The target is a CDI immunity protein domain-containing protein from Morganellaceae.

Target sequence: MIDSLSWLKKVEQRLINDGAGDLYCLLEVMYKEQKMNFQQFIYDASRGIGCVVSEGLEYVLDQDLDDPSEFDGACFILGDYESSTLSPQKFVELMQVITDSYITEHPENKETIERSMVRLKERYT

Starting minibinder sequence: RRRRMEGLSEEERFEVLFEDFLIFYRLLVGTIDNFDEIFRRFARIFSQFMDEAMRDRLYDALYEALQ

All structures and effects described here come from computational prediction, and none has been confirmed by experiment.

## Trial 1

What does R2Y+L8N+I23M do to the starting design, the first parent? Binder R2 forms a salt bridge with target D72 and rests against C75 and I77. Binder L8 lies on target Y81, while binder I23 grazes target E55, G56 and G79.

The combination is predicted to destabilize the complex and is dropped. The variant cannot be placed reliably on the target, so its contacts are unknown. Losing a positive charge beside an acidic surface may contribute.

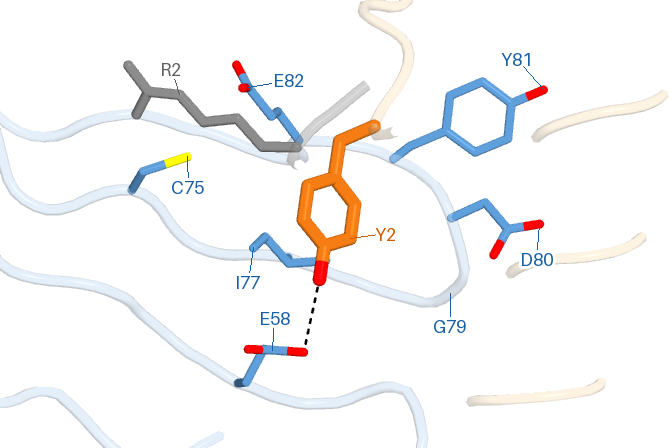
R2Y near target I77 and Y81, with the old side chain in gray, the new one in orange and target residues in blue. Throughout, dashed lines are the polar contacts of just the one model drawn; a bond that most other predictions lack is treated as absent in the text.

## Trial 2

How does D20N+V29R+F49Y fare? Binder D20 brushes target residues L78 to Y81, binder V29 has no lasting contact, and binder F49 just reaches target E82 and S83.

Predicted stability is essentially unchanged, and the parent stays. Binder N20 hydrogen-bonds to the target backbone at L78 and D80, but binder R29 finds no partner, Y49 only skims target E82, and binder L8 leaves target Y81. New hydrogen bonds need not bring a net gain, since they replace bonds to water.

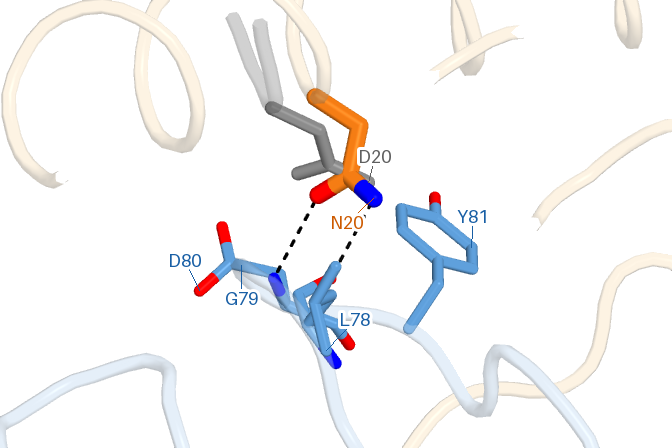
D20N beside target L78, G79, D80 and Y81.

## Trial 3

What follows from R3K+T31I+F46H? In the binder's N-terminal loop, R3 leans on target Y81 and shares a backbone hydrogen bond with E82. Binder T31 lightly touches target E28 and K32, and binder F46, in helix 2, sits against target L78 and S83.

This set is predicted to stabilize the complex greatly and becomes the parent. Binder K3 keeps the old contacts and adds a backbone bond to target D80. Binder I31 nestles against target E28, V29 and K32, and binder H46 hydrogen-bonds to target S83. Binder D20 and I23 also settle onto target L78, and binder R41 onto target Y24. Better nonpolar coverage and a partner for the serine are plausible causes, though their shares cannot be separated.

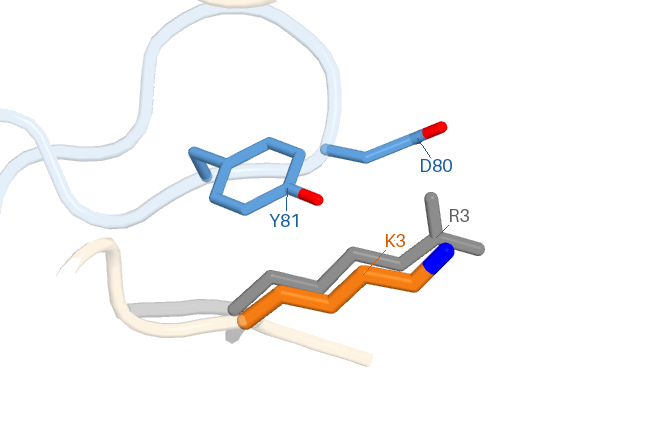
R3K beside target D80 and Y81.

## Trial 4

What is the effect of F24M+I31R+R44Q+I45W? Binder F24 contacts target C25 and L78, and binder I31 covers target E28, V29 and K32. Binder R44 lies along target I16 and hydrogen-bonds to N17, while binder I45 meets target G21 and D22.

A large destabilization is predicted, with no dependable binding pose, and the parent is kept. Tryptophan may be too bulky against the target helix at G21, and arginine may suit the patch around target V29 poorly. Neither idea is tested separately.

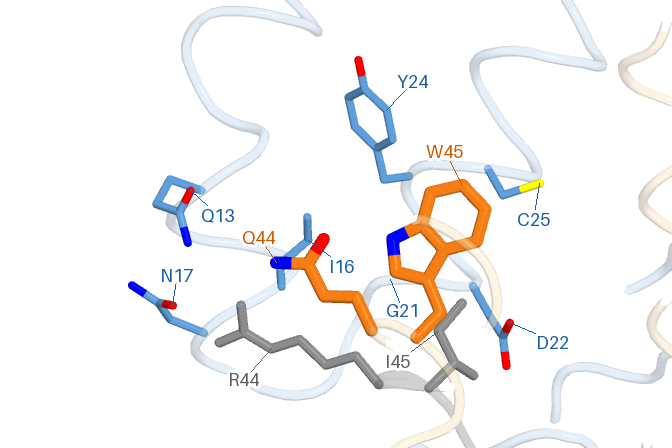
I45W and R44Q near target I16, N17, G21 and D22.

## Trial 5

What does D20M do on its own? Binder D20, in helix 1, rests against target L78.

The replacement is predicted to stabilize the complex and is carried forward. Binder M20 spans target L78, Y81 and S83. Binder H46 gains a bond to the backbone of target S83, although binder M5 and L8 lose their hold on target Y81. A flexible nonpolar chain probably suits the leucine and aromatic ring better than a carboxylate does. Asparagine brought no gain in trial 2, which suggests that removing the charge is not enough.

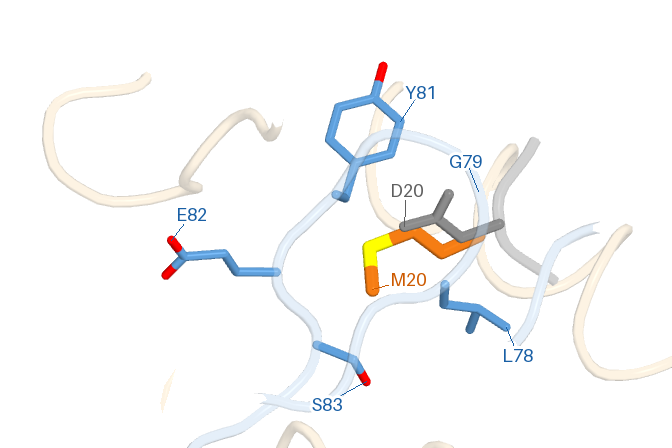
D20M among target L78, Y81 and S83.

## Trial 6

How does the complex respond to I31V+R41S+R44W+H46Q? Binder I31 sits on target E28, V29 and K32. Binder R41 forms salt bridges with target E12 and E28 and lies across Y24 and C25. Binder R44 engages target I16 and N17, and binder H46 bonds to target S83.

The set is predicted to destabilize it severely and is discarded. Binder V31 retains only target E28, binder S41 merely grazes target I16, and binder M20 slips off target Y81. Binder W44 and Q46 still engage their predecessors' partners, so the lost salt bridges and reduced coverage at position 31 are the likelier causes.

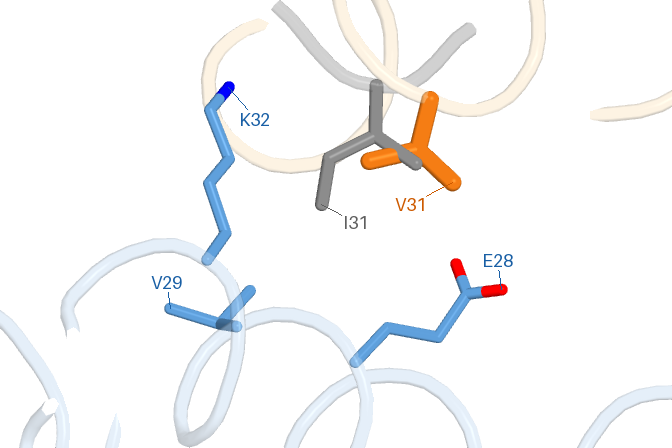
I31V beside target E28, V29 and K32.

## Trial 7

Where does R1H+V16A+F24N+R44Y lead? Binder R1 pairs with target E58, and binder V16 touches target Y81. Binder F24 lies against target C25 and L78, and binder R44 against target I16, with a hydrogen bond to N17.

The predicted stability hardly moves, so the parent remains. Binder H1 lacks the salt bridge and N24 makes only glancing contact, while A16 and Y44 preserve the earlier interactions. Other contacts come and go, including a new one between binder M5 and target Y81. Gains may offset losses, but the phenylalanine appears dispensable in this combination.

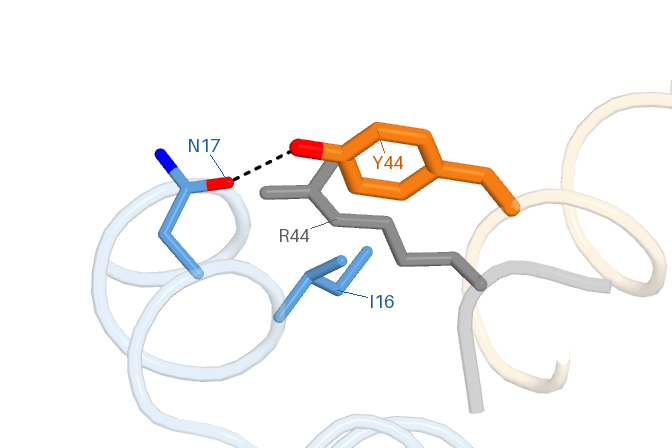
R44Y next to target I16 and N17.

## Trial 8

What comes of R4K+V16A+R44L? Binder R4 lies against target E82 and forms a salt bridge with it. Binder V16 contacts target Y81, and binder R44 contacts target I16 and N17.

Together they are predicted to stabilize the complex, giving a new parent. Binder K4 keeps the salt bridge, A16 still meets target Y81, and L44 rests on target I16 without the bond to N17. Leucine is a natural neighbor for isoleucine, and both it and alanine favor helices. That may help, but no added contact explains the gain.

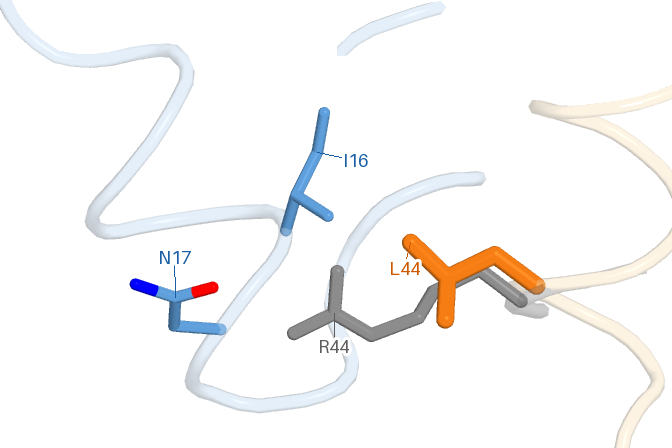
R44L next to target I16 and N17.

## Trial 9

How does I23H+R26T+L27E in helix 1 compare with the parent? Binder I23 fits against target G56 and L78, and binder R26 hydrogen-bonds to the backbone of target E55. Binder L27 contacts target V29 and L57 and makes a backbone hydrogen bond with K32.

The variant is predicted to destabilize the complex and is set aside. Binder H23 keeps its neighbors and adds target G79, but binder T26 loses contact. Binder E27 still meets target V29 and L57 and bonds to S54, yet it sits close to the like charge of target E33. That repulsion and the lost bond to target E55 are reasonable suspects.

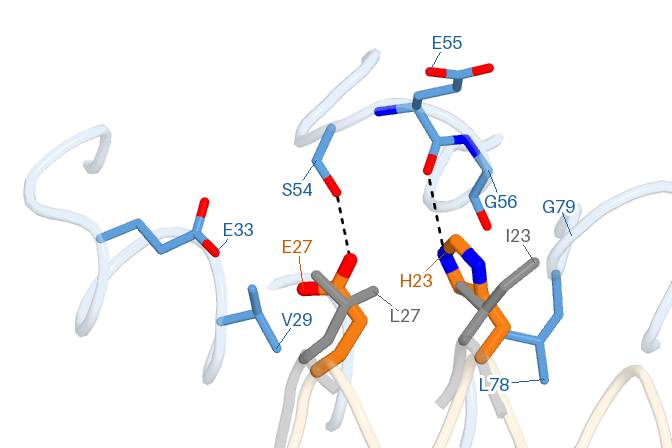
L27E and I23H near target V29, E33, G56 and L78.

## Trial 10

What happens with R2H+M5H+I31N? In this parent, binder R2 pairs with target E58 and touches I77. Binder M5 skims target Y81 and E82, and binder I31 covers target E28, V29 and K32.

Destabilization is predicted, and the parent stands. Binder H2 keeps target I77 but loses the salt bridge, H5 remains peripheral, and N31 disengages. Binder E19 gains a hydrogen bond to target Y81, but the salt bridges from binder K4 to target E82 and from binder R41 to target E12 disappear. Weaker charge pairing and an uncovered patch probably outweigh the gain.

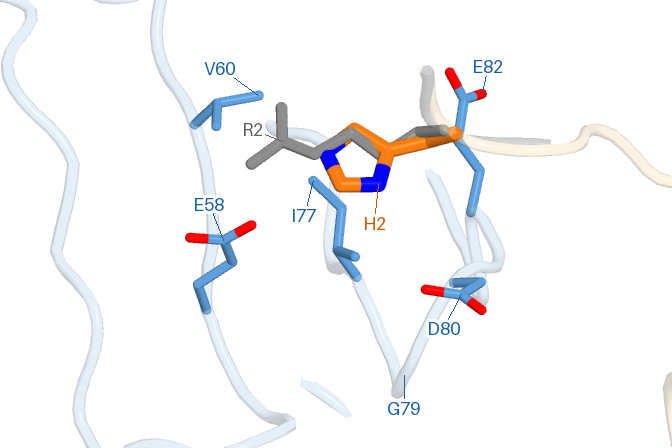
R2H near target E58 and I77.

## Trial 11

Does L28Q alone make a difference? Binder L28 only brushes target C25, E28 and V29.

It is predicted to leave stability about the same and is not adopted. Binder Q28 still brushes target C25 and E28, with small shifts in contacts elsewhere. This position probably buries too little surface for its polarity to matter much.

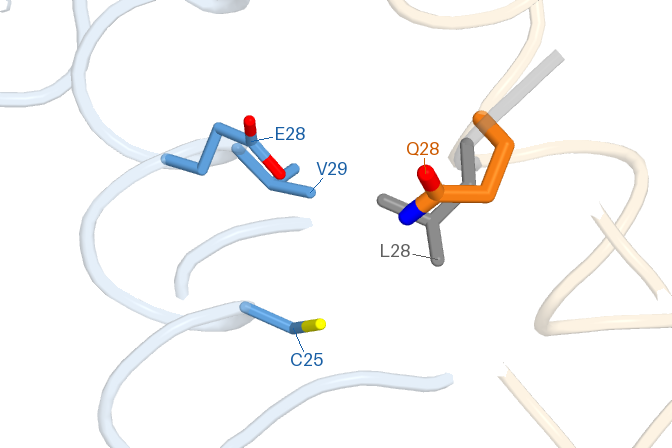
L28Q beside target C25, E28 and V29.

## Trial 12

What about L27H alone? Binder L27 lies against target V29 and L57, with a backbone hydrogen bond to K32.

No appreciable change in stability is predicted, so leucine stays. Binder H27 keeps target V29 and L57, adds S54, and trades the bond with K32 for one to the backbone of E55. The site seems to accept a polar, largely uncharged ring, which fits the suspicion that charge was the problem with glutamate in trial 9.

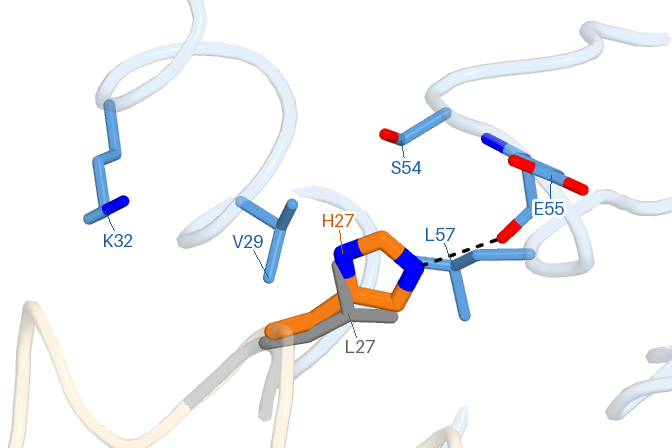
L27H among target V29, S54, E55 and L57.

## Trial 13

What does E19M+I23N+L44E bring? Binder E19 grazes target Y81, binder I23 contacts target G56 and L78, and binder L44 sits on target I16.

These replacements are predicted to destabilize the complex and are not retained. Binder M19 has no persistent partner, N23 keeps target L78 but loses G56, and E44 remains against target I16. Putting an amide and a carboxylate against nonpolar side chains likely costs hydration with little in return.

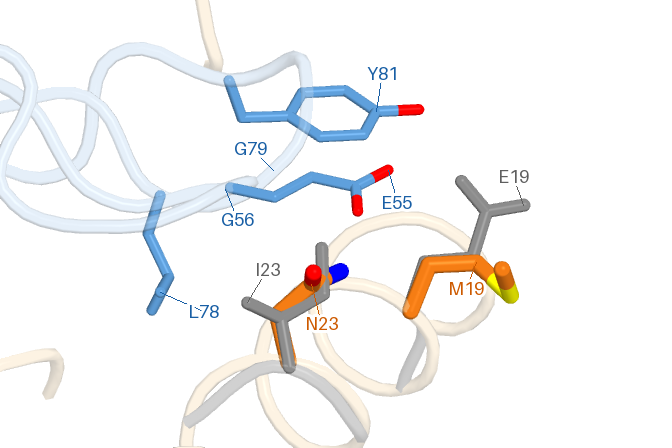
I23N and E19M near target G56, L78 and Y81.

## Trial 14

How does K3R+E19D+F42Y perform? Binder K3 makes backbone hydrogen bonds with target D80 and E82 and leans on Y81. Binder E19 and F42 lightly touch target Y81 and L78, respectively.

The prediction is effectively neutral, and the parent is unchanged. Binder R3 reproduces the lysine's contacts, D19 loses touch, and Y42 stays marginal. Backbone bonds can form with either basic residue. Since arginine returns without evident cost, the gain in trial 3 more likely came from T31I, F46H or both.

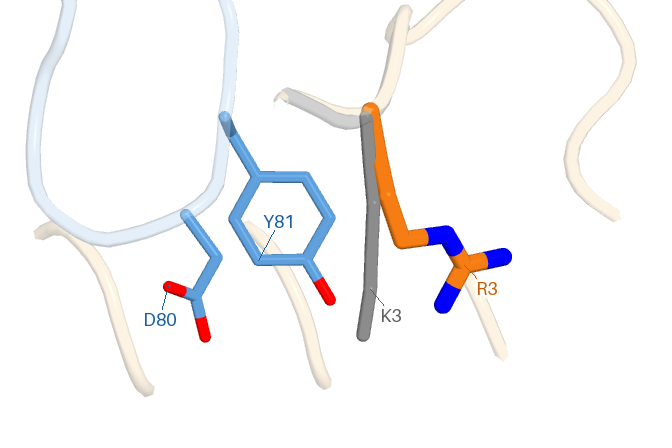
K3R beside target D80 and Y81.

## Trial 15

What results from K3Y+F24D+R41F+H46L? Binder K3 runs alongside target D80, Y81 and E82, and binder F24 contacts target C25 and L78. Binder R41 bridges target E12 and E28 while lying over Y24 and C25, and binder H46 bonds to target S83.

The set is predicted to destabilize the complex sharply and is dropped. No trustworthy pose emerges, so only general chemistry offers reasons. Phenylalanine cannot form salt bridges, the leucine side chain cannot hydrogen-bond to serine, and aspartate would bring a charge to a nonpolar site.

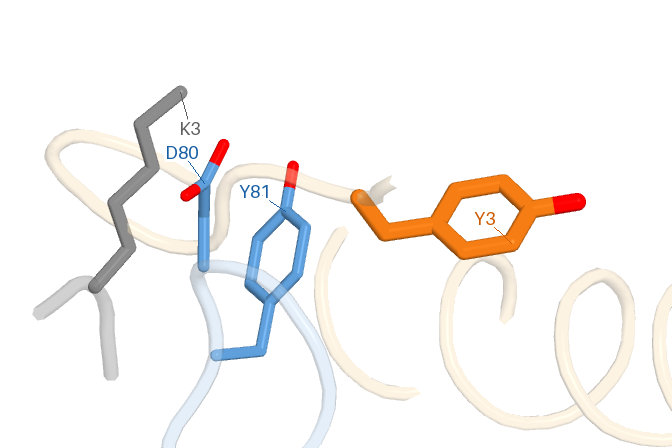
K3Y near target D80 and Y81, with the variant overlaid on the parent's pose.

## Trial 16

What does M5V+A16R+I31M+F42K do? Binder M5 skims target Y81 and E82, and binder A16 touches target Y81. Binder I31 rests on target E28, V29 and K32, while binder F42 grazes target L78.

A marked destabilization is predicted, so the parent is retained. The binder shifts on the target. Binder V5 loses contact, R16 stays on target Y81, and M31 keeps target V29 and K32 but not E28. Binder K42 gains a salt bridge to target D22 and a hydrogen bond to S83. However, binder R2, K3 and I23 lose their links to target E58, E82 and G56, respectively. The long new side chains may displace the binder, sacrificing established contacts.

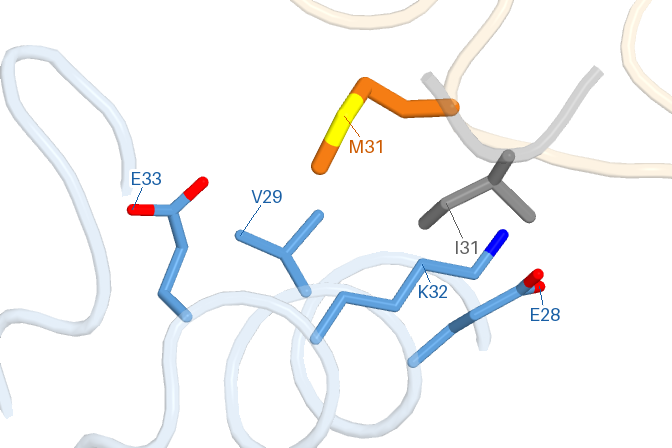
I31M near target E28, V29, K32 and E33.

## Trial 17

What is the effect of I32L+N34S+F49Y+D60E? None of these binder residues holds a stable contact with the target. I32 and N34 lie in a loop, F49 in helix 2 and D60 in helix 3.

The combination is predicted to stabilize the complex and is carried forward. Binder Y49 hydrogen-bonds to the backbone of target S83, and binder V29 gains a backbone bond with target K32. Binder L32, S34 and E60 remain out of contact. The tyrosine hydroxyl is a plausible contributor, but F49Y formed no such bond in the neutral trial 2, so its value may depend on context. Indirect effects of the other replacements are also possible.

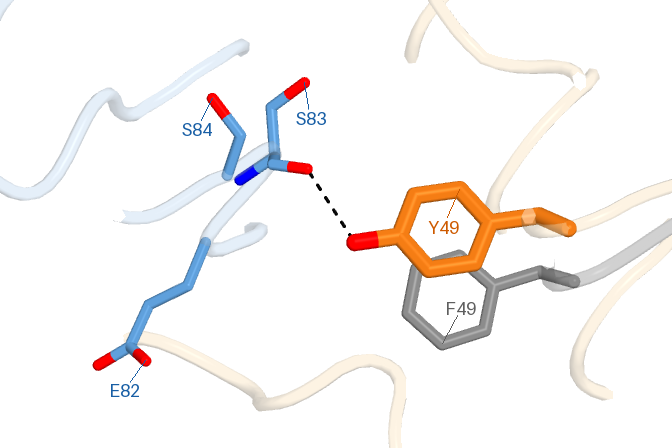
F49Y beside target E82, S83 and S84.

## What the predictions favor

The best design overall comes from trial 17 and also carries the replacements from trials 3, 5 and 8. Its complex is confidently modelled and predicted to be far more stable than the starting one.

Final sequence: RRKKMEGLSEEERFEALFEMFLIFYRLLVGILDSFDEIFRRFALIHSQYMDEAMRDRLYEALYEALQ

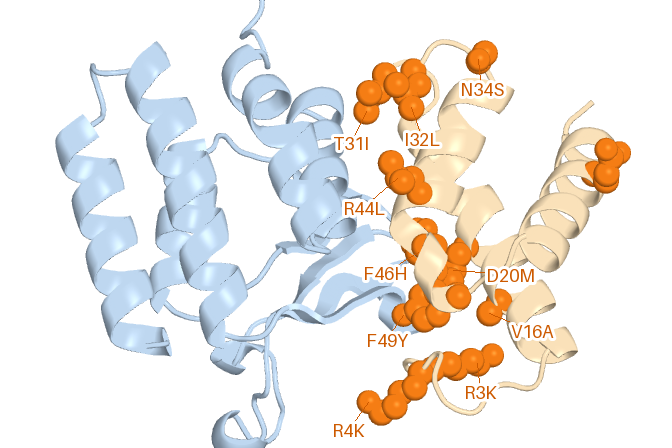
The final complex, with the target in pale blue, the binder in pale orange and side chains that differ from the start as orange spheres.

The predictions favor nonpolar coverage around target L78 and Y81, through methionine at binder position 20 and isoleucine at 23. They also favor isoleucine at 31 against target E28, V29 and K32, leucine at 44 against target I16, and leucine or histidine at 27 against target V29 and L57. Only D20M is shown to help on its own, and most other preferences are inferred from grouped replacements.

Around these patches, the acidic target appears to want positive charge: binder R2 for target E58, a basic residue at 4 for target E82, and R41 for target E12 and E28. Lysine or arginine at binder position 3 supports backbone pairing with target D80 and E82. Hydrogen-bonding rings at 46 and 49 suit target S83, while the peripheral position 28 tolerates glutamine.

The predictions argue against giving up binder R2 or R41, replacing the isoleucines at 23 and 31, and placing acidic residues at 24, 27 or 44. Bulk at 45 and long basic side chains at 16 and 42 also call for caution, since a new contact is of little use if the binder must shift out of place to make it.